Designing a minibinder against a Tat pathway signal sequence domain protein

This site posed a problem of mixed chemistry. Aromatic rings, acidic side chains and exposed backbone lay close together across helices, strands and loops, so a binder had to cover nonpolar surface while giving a partner to any polar group it took out of water. The target was a Tat (twin-arginine translocation) pathway signal sequence domain protein from the Brucella/Ochrobactrum group.

Target sequence: MADSDNSTTLPFVTRRKILTGTAIALGALTFDAFANDTIEIEGSSDPVLALWRQWQETHLLMESHVRKAQSLEQQLAETLDYPCAKIELSDGEWVTAYSLTAIREIFDGVPNERAACSRAETEFAANQLRWDEADRAIGYSATVKAEHEAADRAANILDIMATTSSTSLAGVEAKLDAALREGSVWDDCSEFPWPQIRSALNDIIRLKQYQASGAPS

Starting design, a 71-residue minibinder: MIRRIEITDEELKEALDKAFEENDEPTFEDVVDQLQTKPGRVVSGIDPRKVRDALYAESRKRGKFVPKNLR

Predicted complex (target, then binder):
Amino acid sequence: MADSDNSTTLPFVTRRKILTGTAIALGALTFDAFANDTIEIEGSSDPVLALWRQWQETHLLMESHVRKAQSLEQQLAETLDYPCAKIELSDGEWVTAYSLTAIREIFDGVPNERAACSRAETEFAANQLRWDEADRAIGYSATVKAEHEAADRAANILDIMATTSSTSLAGVEAKLDAALREGSVWDDCSEFPWPQIRSALNDIIRLKQYQASGAPS
Amino acid sequence: MIRRIEITDEELKEALDKAFEENDEPTFEDVVDQLQTKPGRVVSGIDPRKVRDALYAESRKRGKFVPKNLR
Repeated sequence: MADSDNSTTLPFVTRRKILTGTAIALGALTFDAFANDTIEIEGSSDPVLALWRQWQETHLLMESHVRKAQSLEQQLAETLDYPCAKIELSDGEWVTAYSLTAIREIFDGVPNERAACSRAETEFAANQLRWDEADRAIGYSATVKAEHEAADRAANILDIMATTSSTSLAGVEAKLDAALREGSVWDDCSEFPWPQIRSALNDIIRLKQYQASGAPS
Repeated sequence: MIRRIEITDEELKEALDKAFEENDEPTFEDVVDQLQTKPGRVVSGIDPRKVRDALYAESRKRGKFVPKNLR
């Protein structure tokens, strides 16, 4: 049977030495007799993998701060409600304003209501102060700051990864993985270039698995 | 004068969409401002728990908990 087109970018050699049995599990512990034909698969010396491990640790820390900050915000809101002012309108209806901008919009163009507007702004400020005091006590804003610091460190590592040459398939996989996780911030990985990059990552994972096992996967 | 007592699900969805168009990491205040500060809008009752929960759910759909400030 004639071979189909071998259009992959990786060298494909006809079936070369498939390691027997548990030798694949011990491959990181044995010397490779095929040194000139070997593509490093595990990447133990690949500088991109070291960067990716640092990035992933920092990224996971950032994610944990996100979850904690959301939990602390929920705790504040359930204990104190969000800062607000309750305003009685001239028709006797009540509204709740959650910002100074909303208070000013409610009183915009309403003559002779300066005292009511001032009372609403004072009430909002008092509630904001109570929120800020509780925030400091439980560390909500401090957690948000820690999240942003971790995010900045993670972004710096991504920049270094972009300019560091990979020496292994595992390092190439790490670059694509980090790019896709960063891209998920854009909310719509259904459009160019995300499907194309994800396809390339899937191909690298498959080809890496194939070379590690010595058999097609 | 017509005053709404509560927001509709359609109004909340629109406010979320606009908040995310303007900020890749909207806050509760950003979403509520879409609801309370439009010119000519009747000021409505707002359930802050519903707004917060919807904001978190929409953030998850868009970024799997990854903040958009990682660019």

Nothing here was measured: the structures were predicted, and effects on binding were judged by a computational model's score for the interface. Each trial was made on the current lead, the best design up to that point, and compared with it.

1. Binder Ile5, a loop residue with no persistent target contact, was changed to Val. The variant was superior by the score and became the current lead. Valine made no steady contact either, although the pose shifted, so the contacts did not explain the gain.

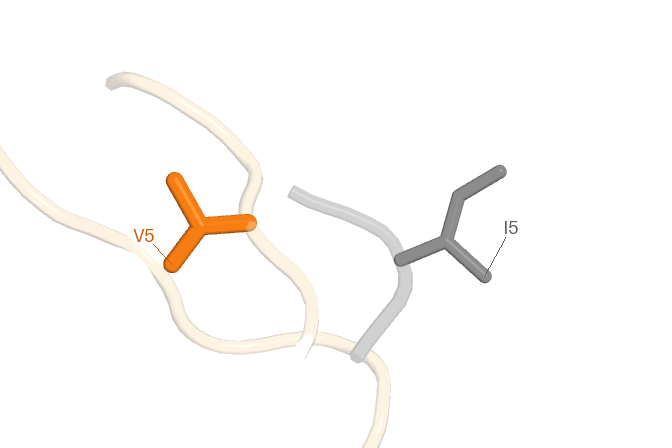
Ile5 to Val, with no target residue near enough to draw; close-ups show the old side chain in gray, the new one in orange and target residues in blue. Throughout, dashed lines are the polar contacts of just the one model drawn; the text follows the consensus of the predictions, so the two can differ.

2. Glu29 to Asp shortened an acid in the binder's second helix that rested against target Ser99. By the score, this was far inferior. The model could no longer place the binder reliably. Since the charge was unchanged, the likely cost was lost reach or aspartate's poorer fit to a helix.

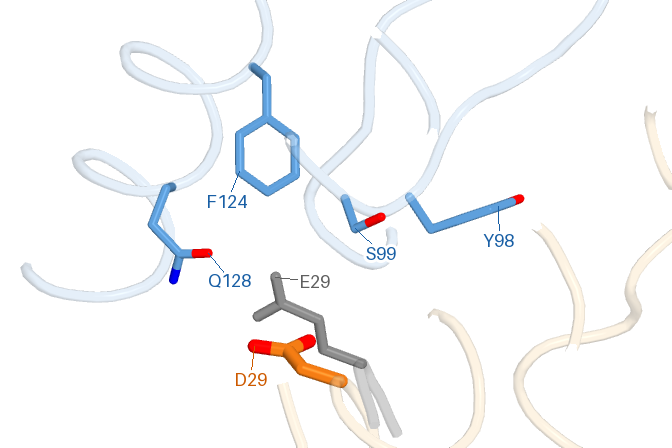
Glu29 to Asp, with target Tyr98, Ser99, Phe124 and Gln128.

3. In the same helix, Gln36 to Ile replaced a residue that hydrogen-bonded to the backbone of target Thr96 and Tyr98 and lay against Ala102. The result was far inferior by the score, and no dependable pose emerged. Isoleucine has no side-chain amide, which probably left those backbone groups without a partner.

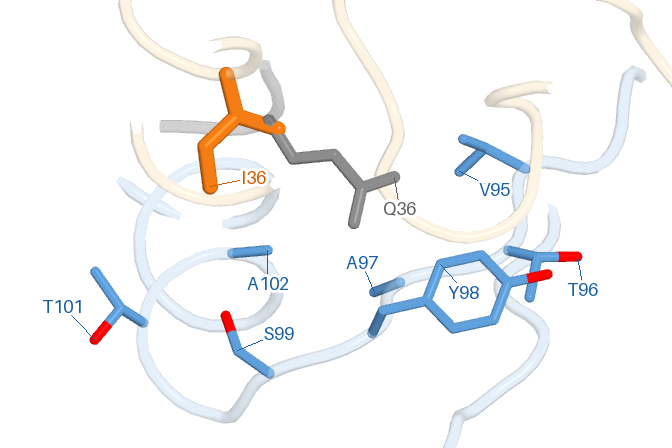
Gln36 to Ile, with target Val95 through Ser99, Thr101 and Ala102.

4. Asp33 to Lys reversed the charge of a second-helix residue hydrogen-bonded to target Ser99. It proved inferior by the score. Lysine only grazed target Thr101, and in the shifted pose binder Thr37 left target Ala102. A new salt bridge from binder Arg49 to target Glu78 apparently did not compensate for losing a short acceptor suited to the serine.

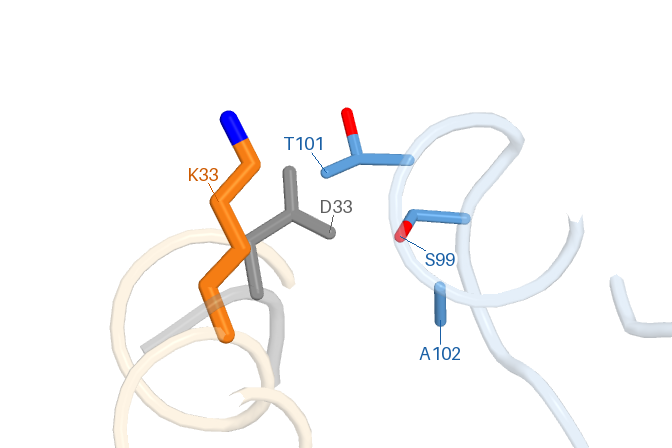
Asp33 to Lys, beside target Ser99, Thr101 and Ala102.

5. Binder Ser44, in a loop that brushed target Trp94 and Val95, was changed to Pro. The score ranked the variant inferior. The binder adopted a different pose, with no lasting contact from the proline. Its ring restricts the backbone and removes an amide hydrogen, either of which may have disturbed the loop.

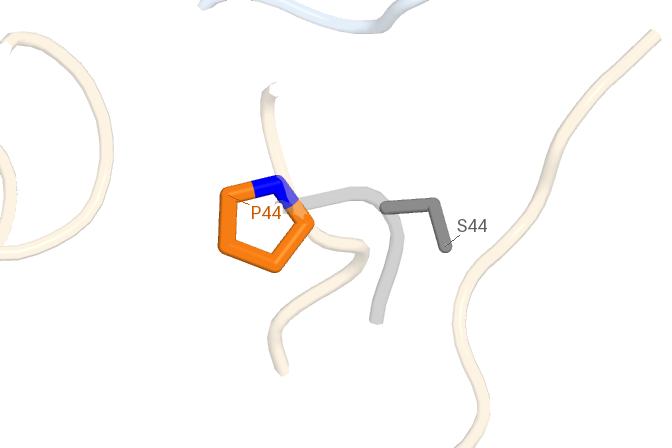
Ser44 to Pro, with no target residue close enough to show.

6. This trial combined Glu29 to Asp with Pro67 to Leu. The glutamate lay against target Ser99, and the proline, in the binder's C-terminal loop, against target Val66. The pair was far inferior by the score and could not be placed with confidence. Asp29 alone had done the same in trial 2, so little could be inferred about the leucine.

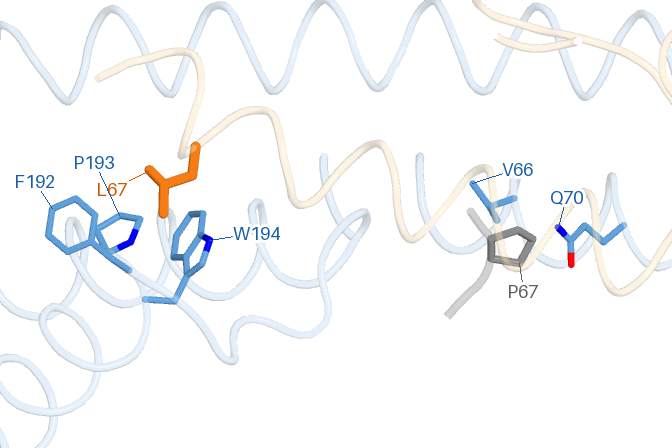
Pro67 to Leu, with target Val66, Gln70, Phe192, Pro193 and Trp194.

7. Tyr56 to Asn altered the binder's third helix, where tyrosine leaned on target Gln70 and hydrogen-bonded to Glu73. This substitution was inferior by the score. Asparagine scarcely reached Glu73. As the pose shifted, binder Arg52 formed a salt bridge with that glutamate and binder Asp33 met target Thr101, but binder Phe28 left target Tyr82. Asparagine was probably too short to stand in for tyrosine.

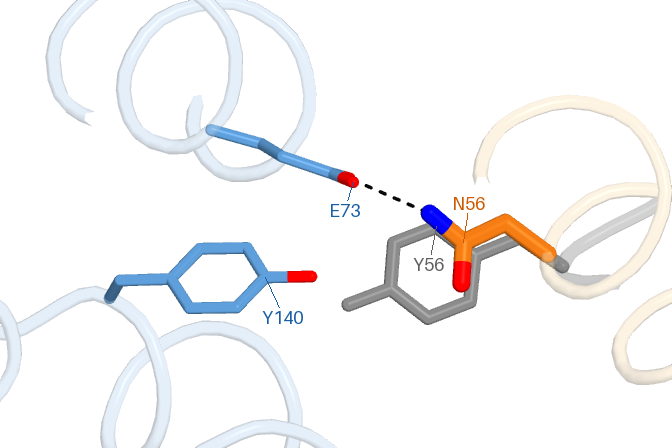
Tyr56 to Asn, with target Glu73 and Tyr140.

8. Tyr56 to Leu put an aliphatic side chain at the same position, facing target Gln70 and Glu73. The design came out far inferior by the score, with its placement uncertain. Hydrophobicity alone seemed insufficient, as leucine offers neither a flat ring for the glutamine nor a donor for the carboxylate.

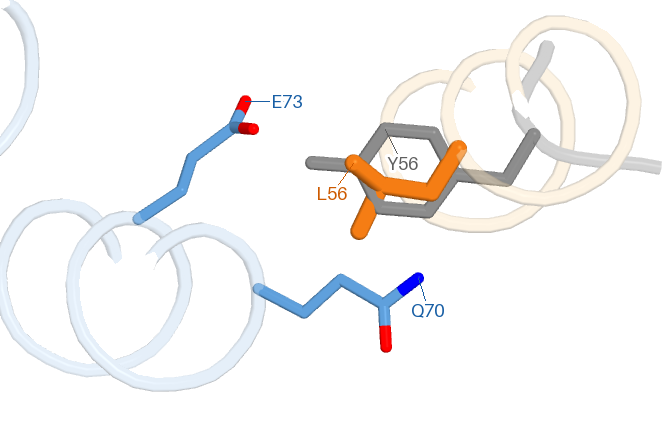
Tyr56 to Leu, with target Gln70 and Glu73.

9. Pro67 to Leu was next made alone, replacing the ring that touched target Val66. By the score it was inferior to the current lead. Leucine found no stable partner, and the pose moved. Binder Arg52 gained a salt bridge to target Glu73 and binder Ala57 reached target Trp186, while binder Phe28 and Thr37 lost packing contacts and Tyr56 lost its hydrogen bond. The cost may have come from this wider rearrangement.

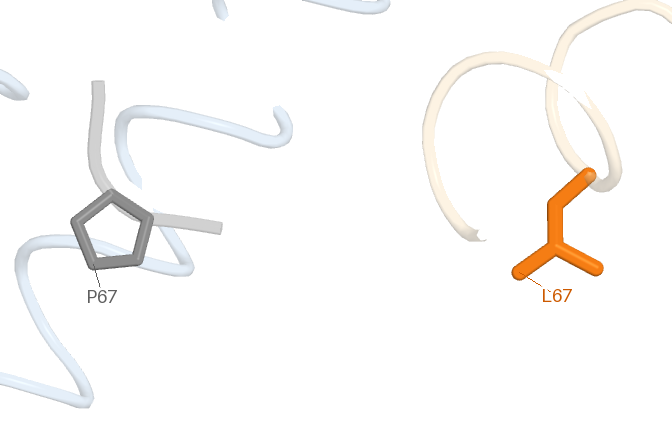
Pro67 to Leu, with no target residue within drawing distance.

10. Binder Lys68, a loop residue in light contact with target Glu63 and Ser184, was changed to Trp. The variant was far inferior by the score, and the model settled on no reliable pose. Added bulk or lost charge could have been responsible, but such faint original contacts did not explain so large a drop.

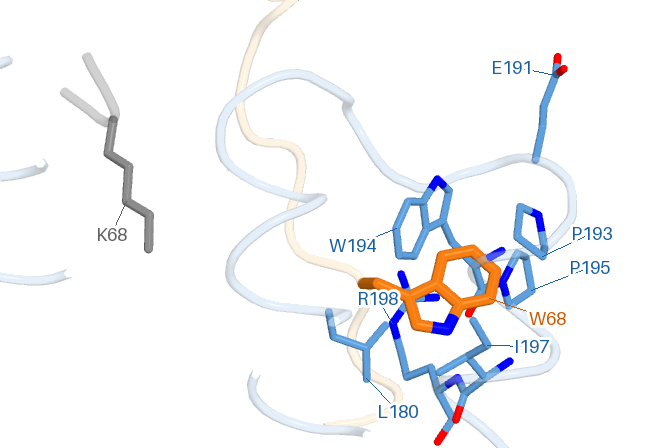
Lys68 to Trp, with target residues including Leu180, Glu191, Trp194 and Arg198.

11. Ser44 to Asn was paired with Tyr56 to Thr. The serine had skimmed target Trp94 and Val95, and the tyrosine had engaged target Gln70 and Glu73. Together they were inferior by the score. In a different pose, Asn44 hydrogen-bonded to the backbone of target Trp94 and Thr96, while Thr56 had no consistent contact. Losing tyrosine plausibly outweighed the new bonds, though neither substitution was tested alone.

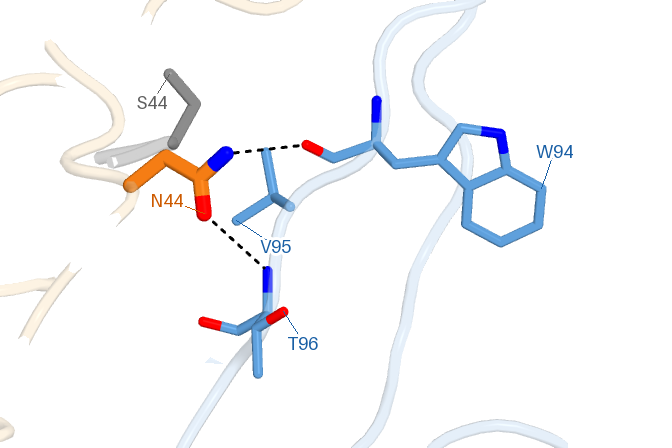
Ser44 to Asn, beside target Trp94, Val95 and Thr96.

12. Gln36 to Ala trimmed away the amide that bonded to the backbone of target Thr96 and Tyr98. The score placed this far inferior to the current lead, and no trustworthy pose was found. Alanine is small and suits helices, so missing interactions were a likelier cause than crowding or helix strain.

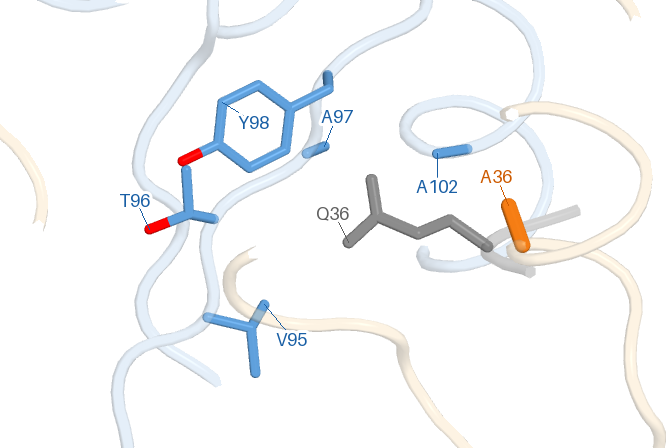
Gln36 to Ala, with target Val95 through Tyr98 and Ala102.

13. Gln36 to Val set a small branched side chain where glutamine had met that backbone and target Ala102. It too was far inferior by the score, leaving the binder's position unresolved. Three nonpolar replacements of different sizes had now fared alike, suggesting that the position needed glutamine's reach and hydrogen bonding.

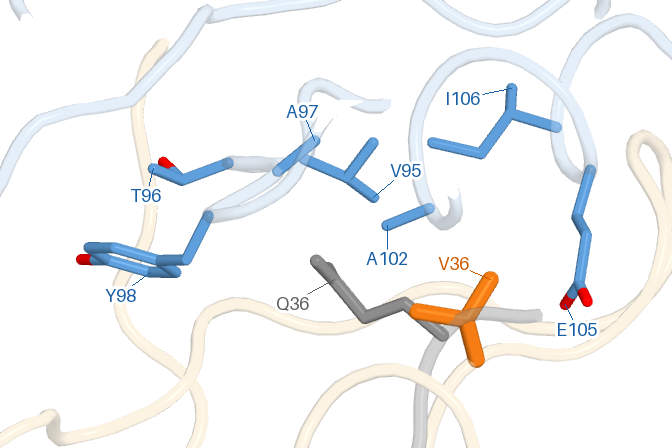
Gln36 to Val, with target residues including Thr96, Tyr98, Ala102 and Ile106.

14. Arg41 to Glu, at a second-strand position with no regular target contact, came with Pro67 to Gly, at the loop position touching target Val66. The combination was superior by the score, and both substitutions joined Val5 in the current lead. Glu41 still had no steady partner, Gly67 lightly touched target Ala155, and the shifted pose brought binder Phe65 against target Trp186. Glycine may have freed the loop, or the charge reversal may have acted indirectly; their effects were not separated.

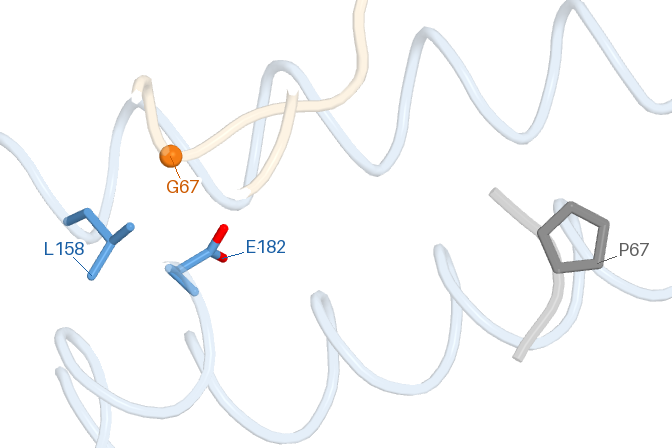
Pro67 to Gly, with target Leu158 and Glu182.

15. Arg4 to Val replaced a first-strand residue that formed a salt bridge with target Asp91 and lay along Glu93. The variant was essentially equivalent by the score and was not kept. Valine made only glancing contact with target Leu89, Glu93 and Val95. With a shift in pose, binder Ile2 met target Ile106, while binder Tyr56 and Phe65 lost their packing against target Glu73 and Trp186, respectively. The salt bridge seemed dispensable, or its loss was offset.

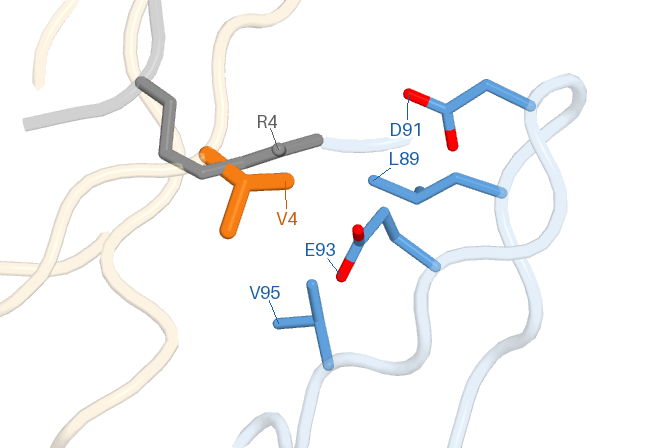
Arg4 to Val, with target Leu89, Asp91, Glu93 and Val95.

16. Glu21 to Ala changed a first-helix residue with no sustained target contact. The outcome was inferior by the score. Alanine made no steady contact either, yet the pose moved. Binder Phe28 left target Tyr82, and binder Tyr56 gave up target Gln70 and switched its hydrogen bond from Glu73 to Glu147. Binder Asp33 and Arg60 gained contacts with target Thr101 and Trp186, respectively. How the substitution caused this was unclear.

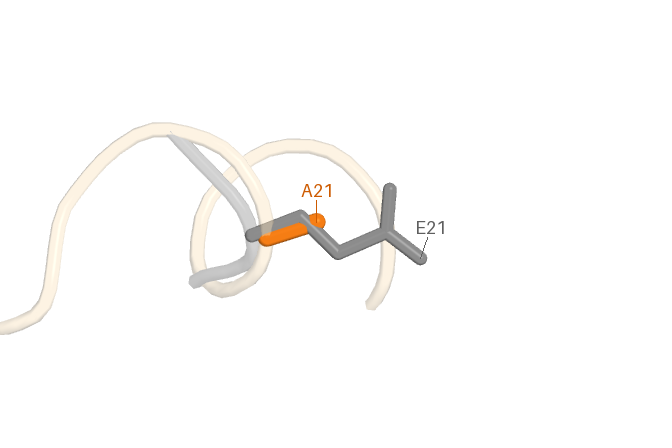
Glu21 to Ala, with no target residue near enough to appear.

17. Binder Arg60, in the third helix and just within reach of target Gln70, was changed to Leu. This was inferior by the score. Leucine settled against target Val185, but the pose shifted and binder Tyr56 lost its packing against target Glu73. The hydrophobic contact may have come at the expense of the tyrosine's fit, or of a positive charge near acidic surface.

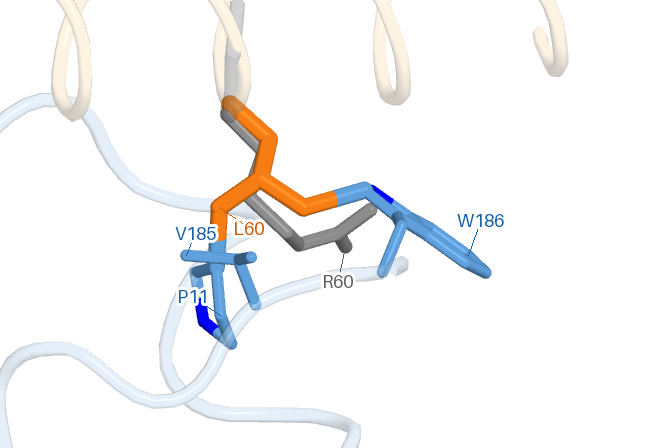
Arg60 to Leu, with target Pro11, Val185 and Trp186.

18. Asn69 to Val replaced a polar residue in the C-terminal loop that had no stable hold on the target. The variant was far superior by the score and became the current lead. Valine nestled against target Glu73, Tyr82 and Trp131. In the adjusted pose, binder Arg52 formed a salt bridge with target Glu73, lay against Tyr82 and hydrogen-bonded to Tyr140. A compact nonpolar side chain probably anchored the loop on the aromatic patch and helped position the arginine.

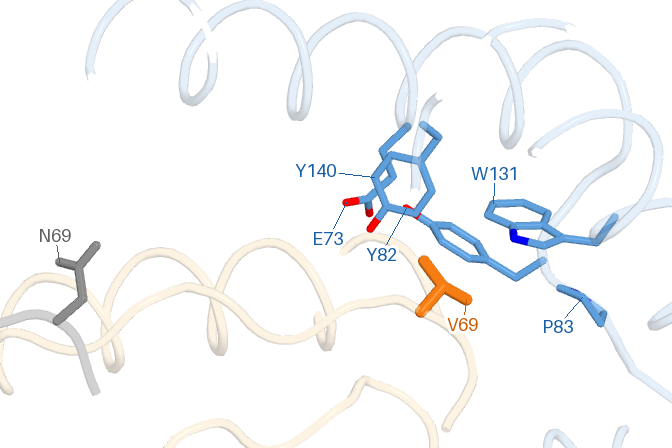
Asn69 to Val, with target Glu73, Tyr82, Pro83, Trp131 and Tyr140.

The best design overall came from trial 18 and carried Ile5 to Val, Arg41 to Glu, Pro67 to Gly and Asn69 to Val. It was far superior to the starting design by the score, and its interface was predicted with confidence.

Final sequence: MIRRVEITDEELKEALDKAFEENDEPTFEDVVDQLQTKPGEVVSGIDPRKVRDALYAESRKRGKFVGKVLR

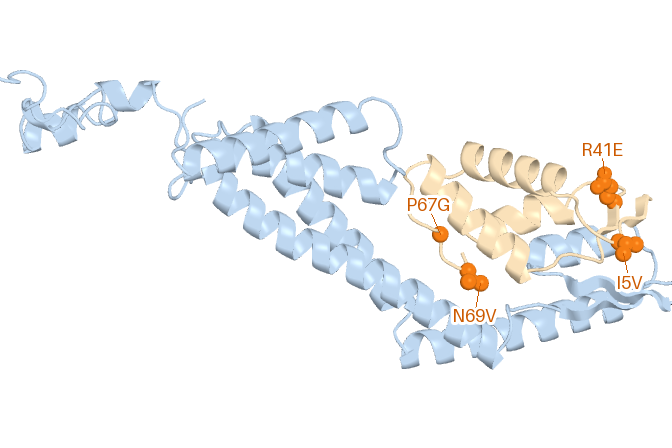
The whole final complex, with the target in pale blue, the binder in pale orange and side chains that differ from the start as orange spheres.

Along target Thr96 to Ser99, the predictions favored precisely sized polar side chains from the binder's second helix: Gln36 to bond with the backbone, Asp33 to bond with the serine, and glutamate rather than aspartate at position 29. Binder Phe28, Val32, Ile46 and Pro48 provided nonpolar cover for target Tyr98, although none was varied. Around target Glu73, the favored arrangement combined the ring and hydroxyl of binder Tyr56 with the positive charge of binder Arg52, another position left untested.

The largest predicted gain in binding came from a small hydrophobic residue, binder Val69, against target Tyr82 and Trp131. In the final model, binder Phe65, Lys68 and Leu70 extended that loop's footprint to target Trp186, Tyr140 and Pro83, respectively. Val5 and the pair Glu41 and Gly67 were also favored, for less evident reasons. The predictions disfavored nonpolar residues at binder position 36, lysine at 33, smaller replacements for Tyr56, proline at 44 and alanine at 21. They also disfavored leucine at 60 or 67 and tryptophan at 68, suggesting that added hydrophobic surface helped only where the target offered a matching patch and the existing contacts could be kept.